Scientist: The target is UPF0102 protein COU91_01690, from unclassified Candidatus Saccharibacteria.

Target sequence: MKTTARGNQAETAVAQQLAHEGYEIIAQNWKTSRCEIDVVARKRGIVYFVEVKYRGSMAQGTGLDYITPSKLRRLHFSARVWNQHHGWEGDWRILAAAVTTDGQDYIVQEIIELE

Starting minibinder: DPEEILRRIRRLLIRANYAAYRLEEASSSGSSSSERRSLRRAIRRLMRKLRRVASEARRSASPEERAHFRRELRRYARYLPEYLGDDELRALLR

Colleague: All structures and outcomes here are computed predictions, untested by experiment.

Scientist: The first mutant changes the binder's Y to H at position 21, R to E at 22 and R to Y at 75. What do those residues touch, and what happens?

Colleague: On helix 1, Y21 rests against target R73 and H76, and R22 hydrogen-bonds to target E115's backbone. R75, on helix 3, bonds to target D65's backbone. The mutant ranks far worse than the start, our reference, and cannot be placed reliably. E22 may repel target E115, but that edit isn't isolated.

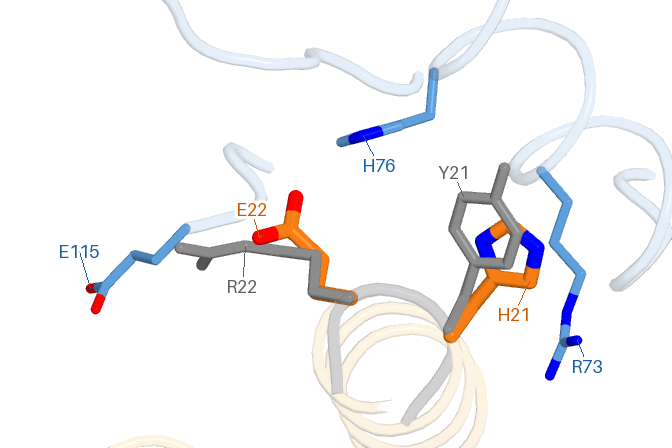
Y to H at 21 and R to E at 22, overlaid on the reference pose, with old side chains gray, new ones orange, and target R73, H76 and E115 blue. Here and below, any dashes link polar atoms that lie close in one sampled model; the description keeps to bonds found in a majority of the models.

Scientist: What about Y to K at 21, beside target R73 and H76, again with R to Y at 75?

Colleague: It underperforms in silico, with no dependable pose. Lysine may sit poorly near the target's positive R73, though losing R75 could also matter.

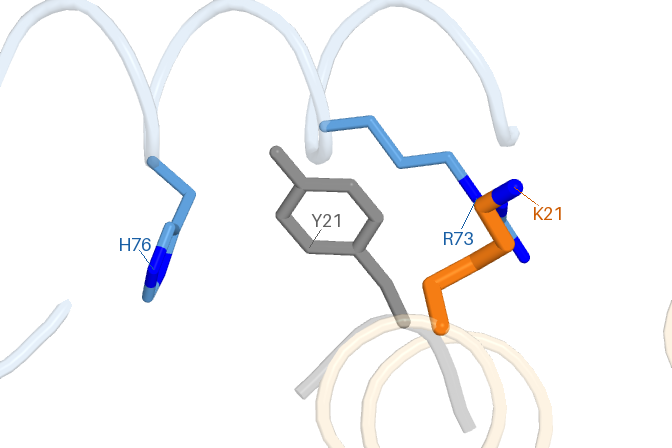
Y to K at 21, overlaid on the reference pose, with target R73 and H76.

Scientist: And Y to M at 18, R to Q at 22 and E to Q at 24?

Colleague: Y18 hydrogen-bonds to target H76 and lies against I94, L114 and E115. R22 meets target E115, and E24 pairs with target R73. The mutant ranks far worse. Its placement is uncertain, perhaps because the ring and those polar contacts go together.

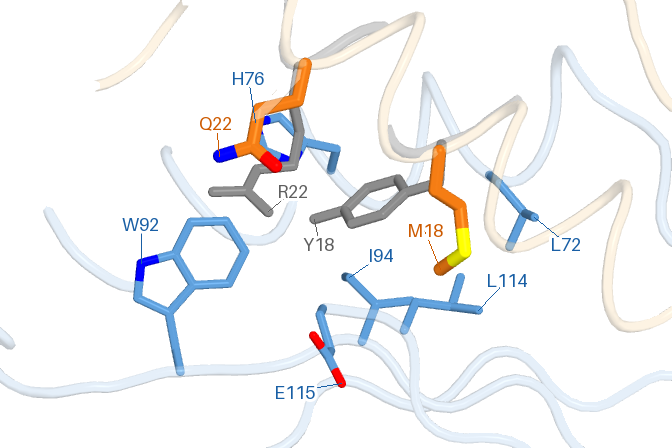
Y to M at 18 and R to Q at 22, overlaid on the reference pose, near target H76, I94, L114 and E115.

Scientist: On helix 3, Y76 and Y79 touch target P69. What of Y to M at 76 and Y to F at 79?

Colleague: The ranking hardly moves, so the reference stays. M76 grazes target P69 and F79 meets target R73, suggesting neither hydroxyl is essential.

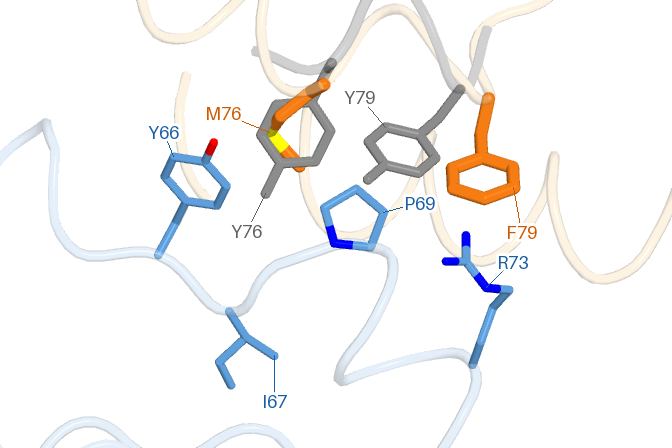
Y to M at 76 and Y to F at 79, near target P69 and R73.

Scientist: A42, on helix 2, has no stable target contact. How does A to R at 42 fare?

Colleague: It ranks far better and becomes the reference. R42 only brushes target E115, but R22 trades its backbone bond for a salt bridge there, and R15 engages target L114 and E113's backbone. Extra positive charge probably suits the target's acidic tail.

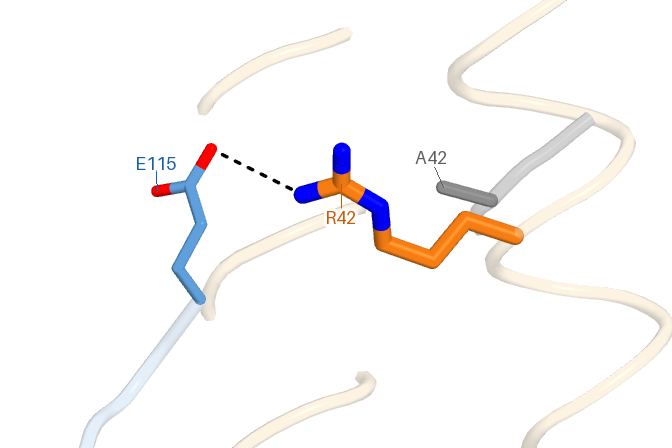
A to R at 42, with target E115.

Scientist: Suppose we add N to F at 17, Y to A at 21 and R to H at 22?

Colleague: N17 hydrogen-bonds to target Y66 and I67, Y21 covers target L72, R73 and H76, and R22 has its salt bridge. The mutant ranks far worse, with no trustworthy pose. Losing both polar bonds and ring packing is a plausible cause.

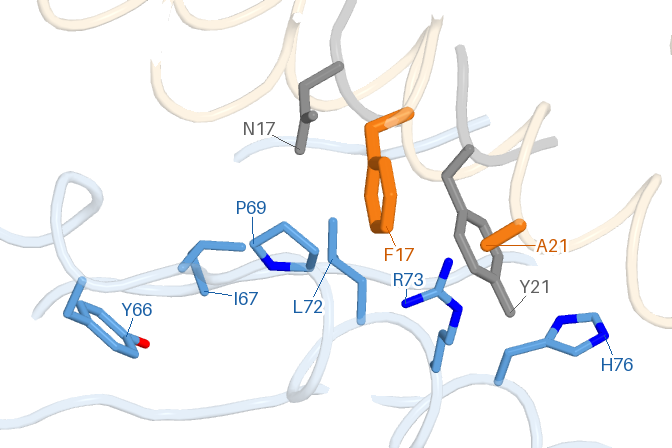
N to F at 17 and Y to A at 21, near target Y66, I67, L72, R73 and H76.

Scientist: R42 merely skims target E115. Does R to H at 42 matter?

Colleague: It ranks worse. H42 skims it too, but R22 reverts from salt bridge to backbone bond. Histidine is mostly neutral, which supports the charge explanation.

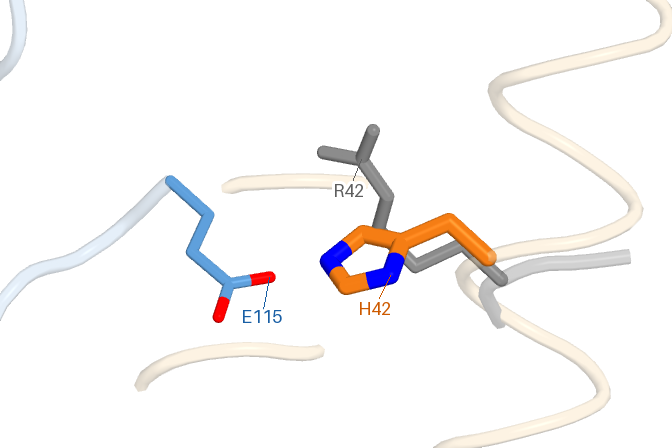
R to H at 42, with target E115.

Scientist: I14, on helix 1, touches target L64, while K49, on helix 2, has no lasting contact. What about I to H at 14 and K to R at 49?

Colleague: The modelled interface improves, and both edits carry forward. H14 hydrogen-bonds to the target backbone at L64 and D65 and fits against L64, I67 and I112. R49 stays unengaged, so histidine is the likelier contributor, though neither is tested alone.

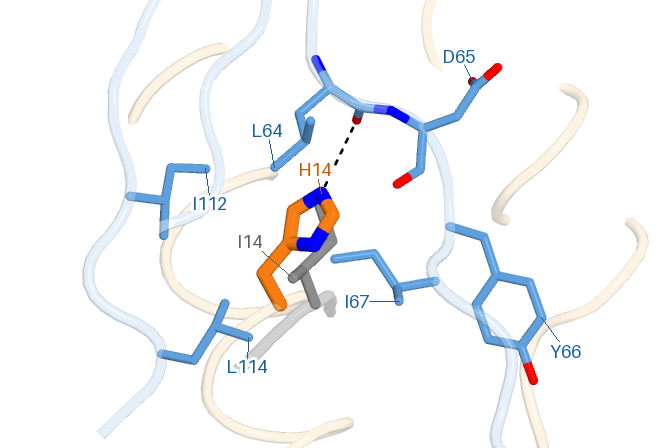
I to H at 14, near target L64, D65, I67 and I112.

Scientist: And E to N at 24 with R to Q at 75?

Colleague: E24 now has no regular partner. R75 pairs with target D65 and bonds to Q60's backbone, but lies near the target's positive R55. The mutant ranks about level and isn't kept. Q75 simply touches target D65, so lost attraction may offset relieved repulsion.

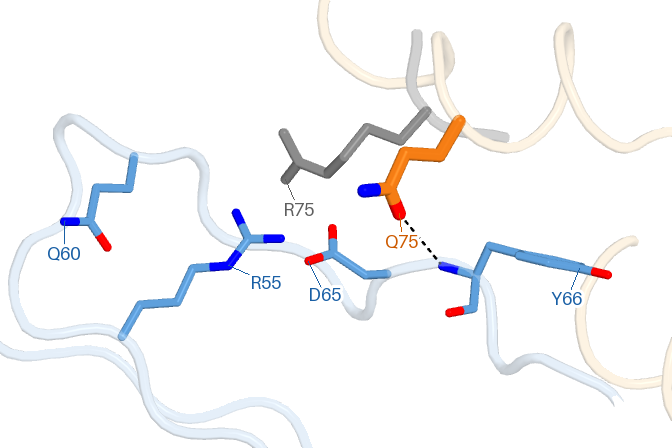
R to Q at 75, near target R55, Q60 and D65.

Scientist: What if R to Q at 75 comes with Y to F at 21 and Y to I at 76? Y21 covers target P69, L72, R73 and H76, and Y76 touches target D65 and Y66.

Colleague: This outperforms the reference in silico and replaces it. F21 keeps the same partners, I76 touches target Y66, and Q75 bonds to that residue's backbone. E25 also pairs with target R73, and E72 bonds to target G63's backbone. Helix 3 may settle better, but no single edit can take the credit.

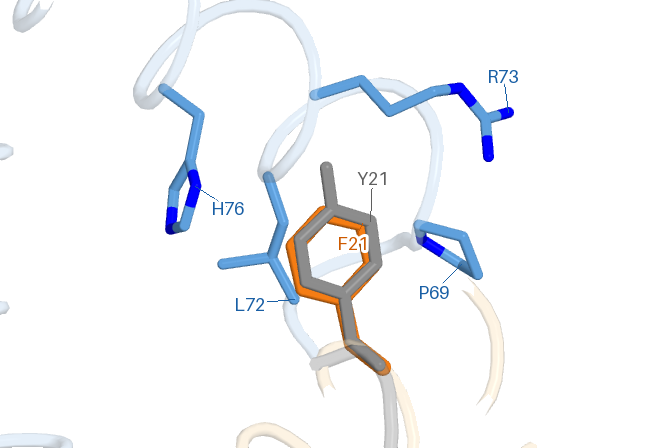
Y to F at 21, with target P69, L72, R73 and H76.

Scientist: R10, on helix 1, touches target G63 and forms a salt bridge with E110. How about R to W at 10?

Colleague: The modelled interface deteriorates sharply. W10 reaches target L64, Y66, A96, A98 and I112, but the pose shifts and H14 loses target L64. The bulky ring seems to gain its contacts by disrupting better ones.

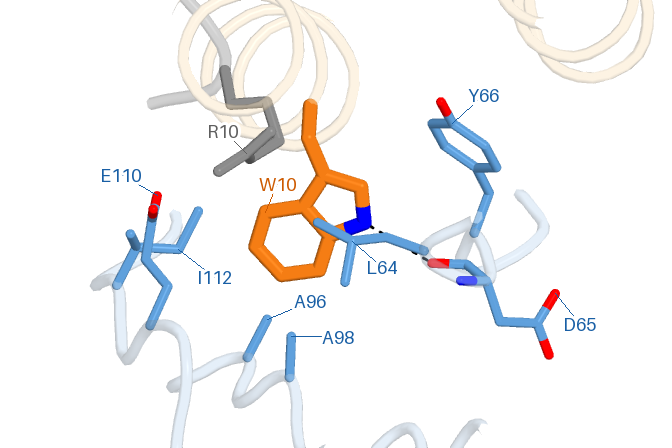
R to W at 10, near target L64, Y66, E110 and I112.

Scientist: Next, R to N at 7, E to D at 72 and I to V at 76?

Colleague: R7 grazes target E110, E72 bonds to the target loop's backbone at T62 and G63, and I76 meets target Y66. The mutant ranks worse. D72 touches target Y66 instead, while N7 and V76 lack stable contacts. The shorter side chains probably cannot reach.

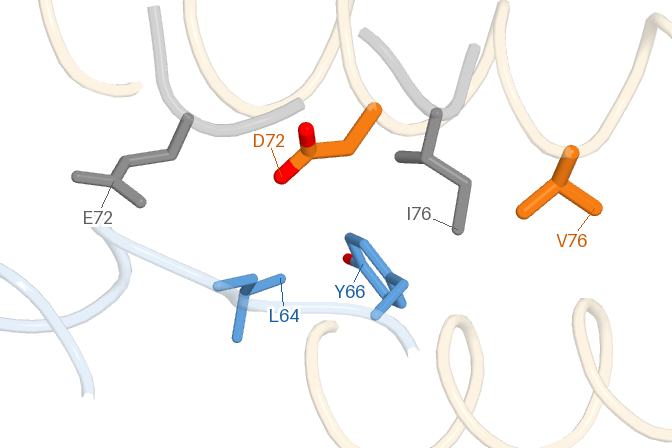
E to D at 72 and I to V at 76, with the old binder overlaid on the new pose, near target L64 and Y66.

Scientist: H14 bonds to target L64's backbone, beside I67 and I112. What does H to K at 14 do?

Colleague: It ranks far worse. K14 pairs with target E110 and still touches I112, but loses the backbone bond and approaches target R55. This site apparently prefers a compact polar ring to a flexible cation.

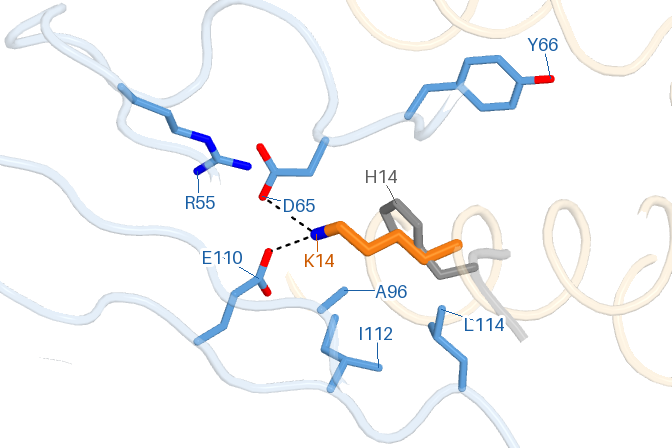
H to K at 14, near target R55, E110 and I112.

Scientist: R15 holds target E113's backbone and touches L114, E24 is free, and Y79 meets target Y66. What of R to K at 15, E to N at 24 and Y to V at 79?

Colleague: It underperforms in silico. K15 and V79 keep those partners, and K15 adds a bond to target E115's backbone, so the local contacts don't explain it.

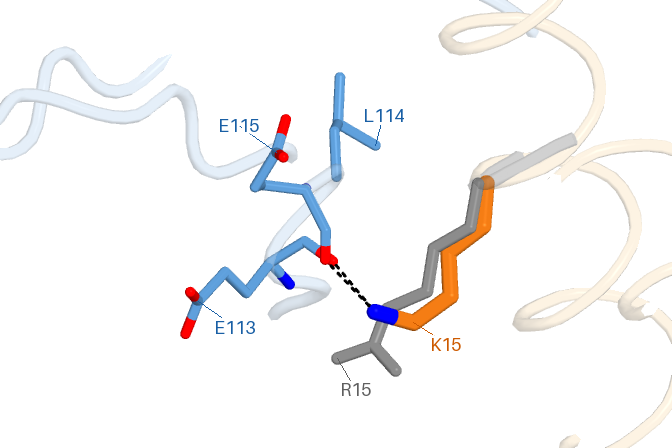
R to K at 15, with target E113, L114 and E115.

Scientist: Neither S31, in a binder loop, nor I43, on helix 2, steadily meets the target. What about S to A at 31 and I to A at 43?

Colleague: The ranking is essentially unchanged, and the reference stands. Neither alanine engages the target, which may explain the tolerance.

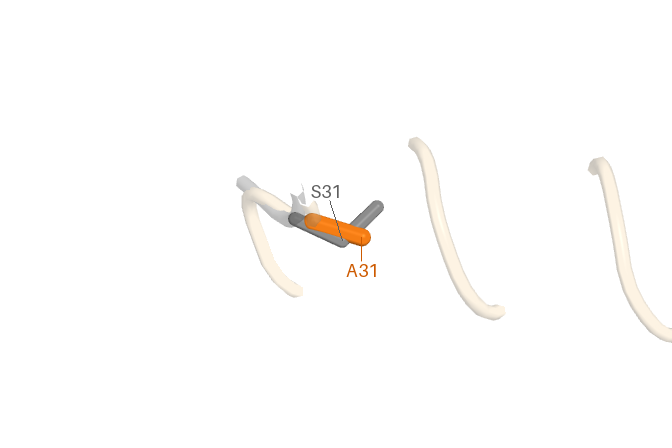
S to A at 31, with no target residue near enough to draw.

Scientist: And R to K at 15, by target E113 and L114, with E to N at 24 and S to N at 62, both without stable contacts?

Colleague: It ranks worse. K15 bonds to the target backbone at E113 and E115 but loses L114. Both K15 mutants loosen packing at binder R10 and H14, hinting that arginine seats helix 1 better, although both also carry N24.

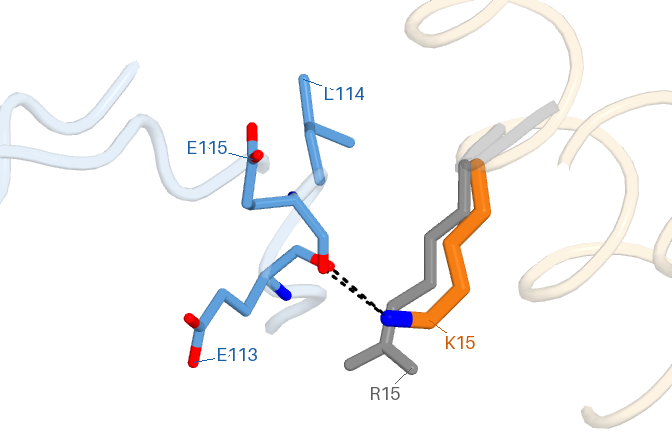
R to K at 15, beside target E113, L114 and E115.

Scientist: How about R to I at 15, E to L at 25 and R to K at 42? R15 holds target E113, E25 pairs with target R73, and R42 now pairs with target E115.

Colleague: The modelled interface deteriorates greatly. I15 only brushes target I112 and E113, L25 meets target H76, and K42 bonds to target E115's backbone. The lost salt bridges and R15's missing bond probably all contribute.

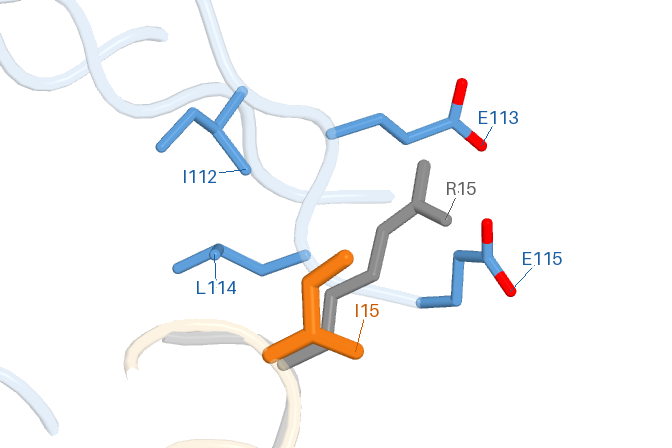
R to I at 15, with target I112, E113, L114 and E115.

Scientist: Which design is best overall?

Colleague: The reference carrying H14, F21, R42, R49, Q75 and I76. It ranks far better than the start, with a confidently predicted interface.

Its sequence: DPEEILRRIRRLLHRANYAAFRLEEASSSGSSSSERRSLRRRIRRLMRRLRRVASEARRSASPEERAHFRRELRQIARYLPEYLGDDELRALLR

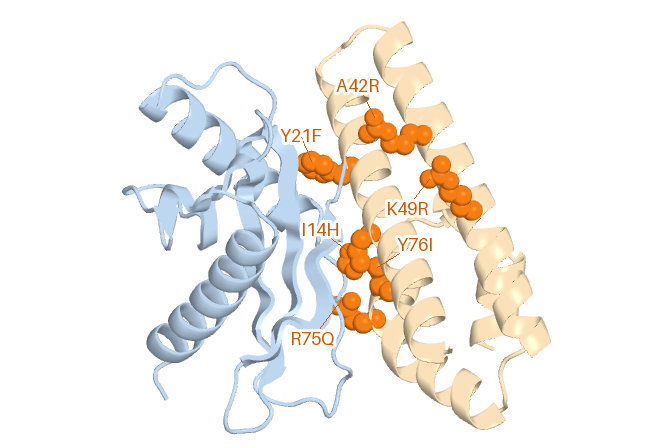
The final complex, with the target pale blue, the binder pale orange and side chains changed from the start as orange spheres.

Scientist: So what does this target want from a binder?

Colleague: The predictions favor arginines facing its acidic end: binder R10 at target E110, R15 at target E113's backbone, and R22 and R42 at target E115. Single edits support positions 10 and 42 most directly. Along helix 1, they favor histidine at 14 and asparagine at 17 to bond with the target loop's backbone, aromatic rings at 18 and 21 against target L72 and H76, and glutamate at 25 opposite target R73. On helix 3, E72, Q75 and I76 suit the target loop from G61 to Y66. Apart from position 14, the evidence for these comes from combined edits.

They disfavor tryptophan at 10 and lysine at 14 and, less certainly, replacing R15 or R22, removing the rings at 18 and 21, or shortening 72 and 76 together. New contacts seem to help little when they displace existing backbone bonds.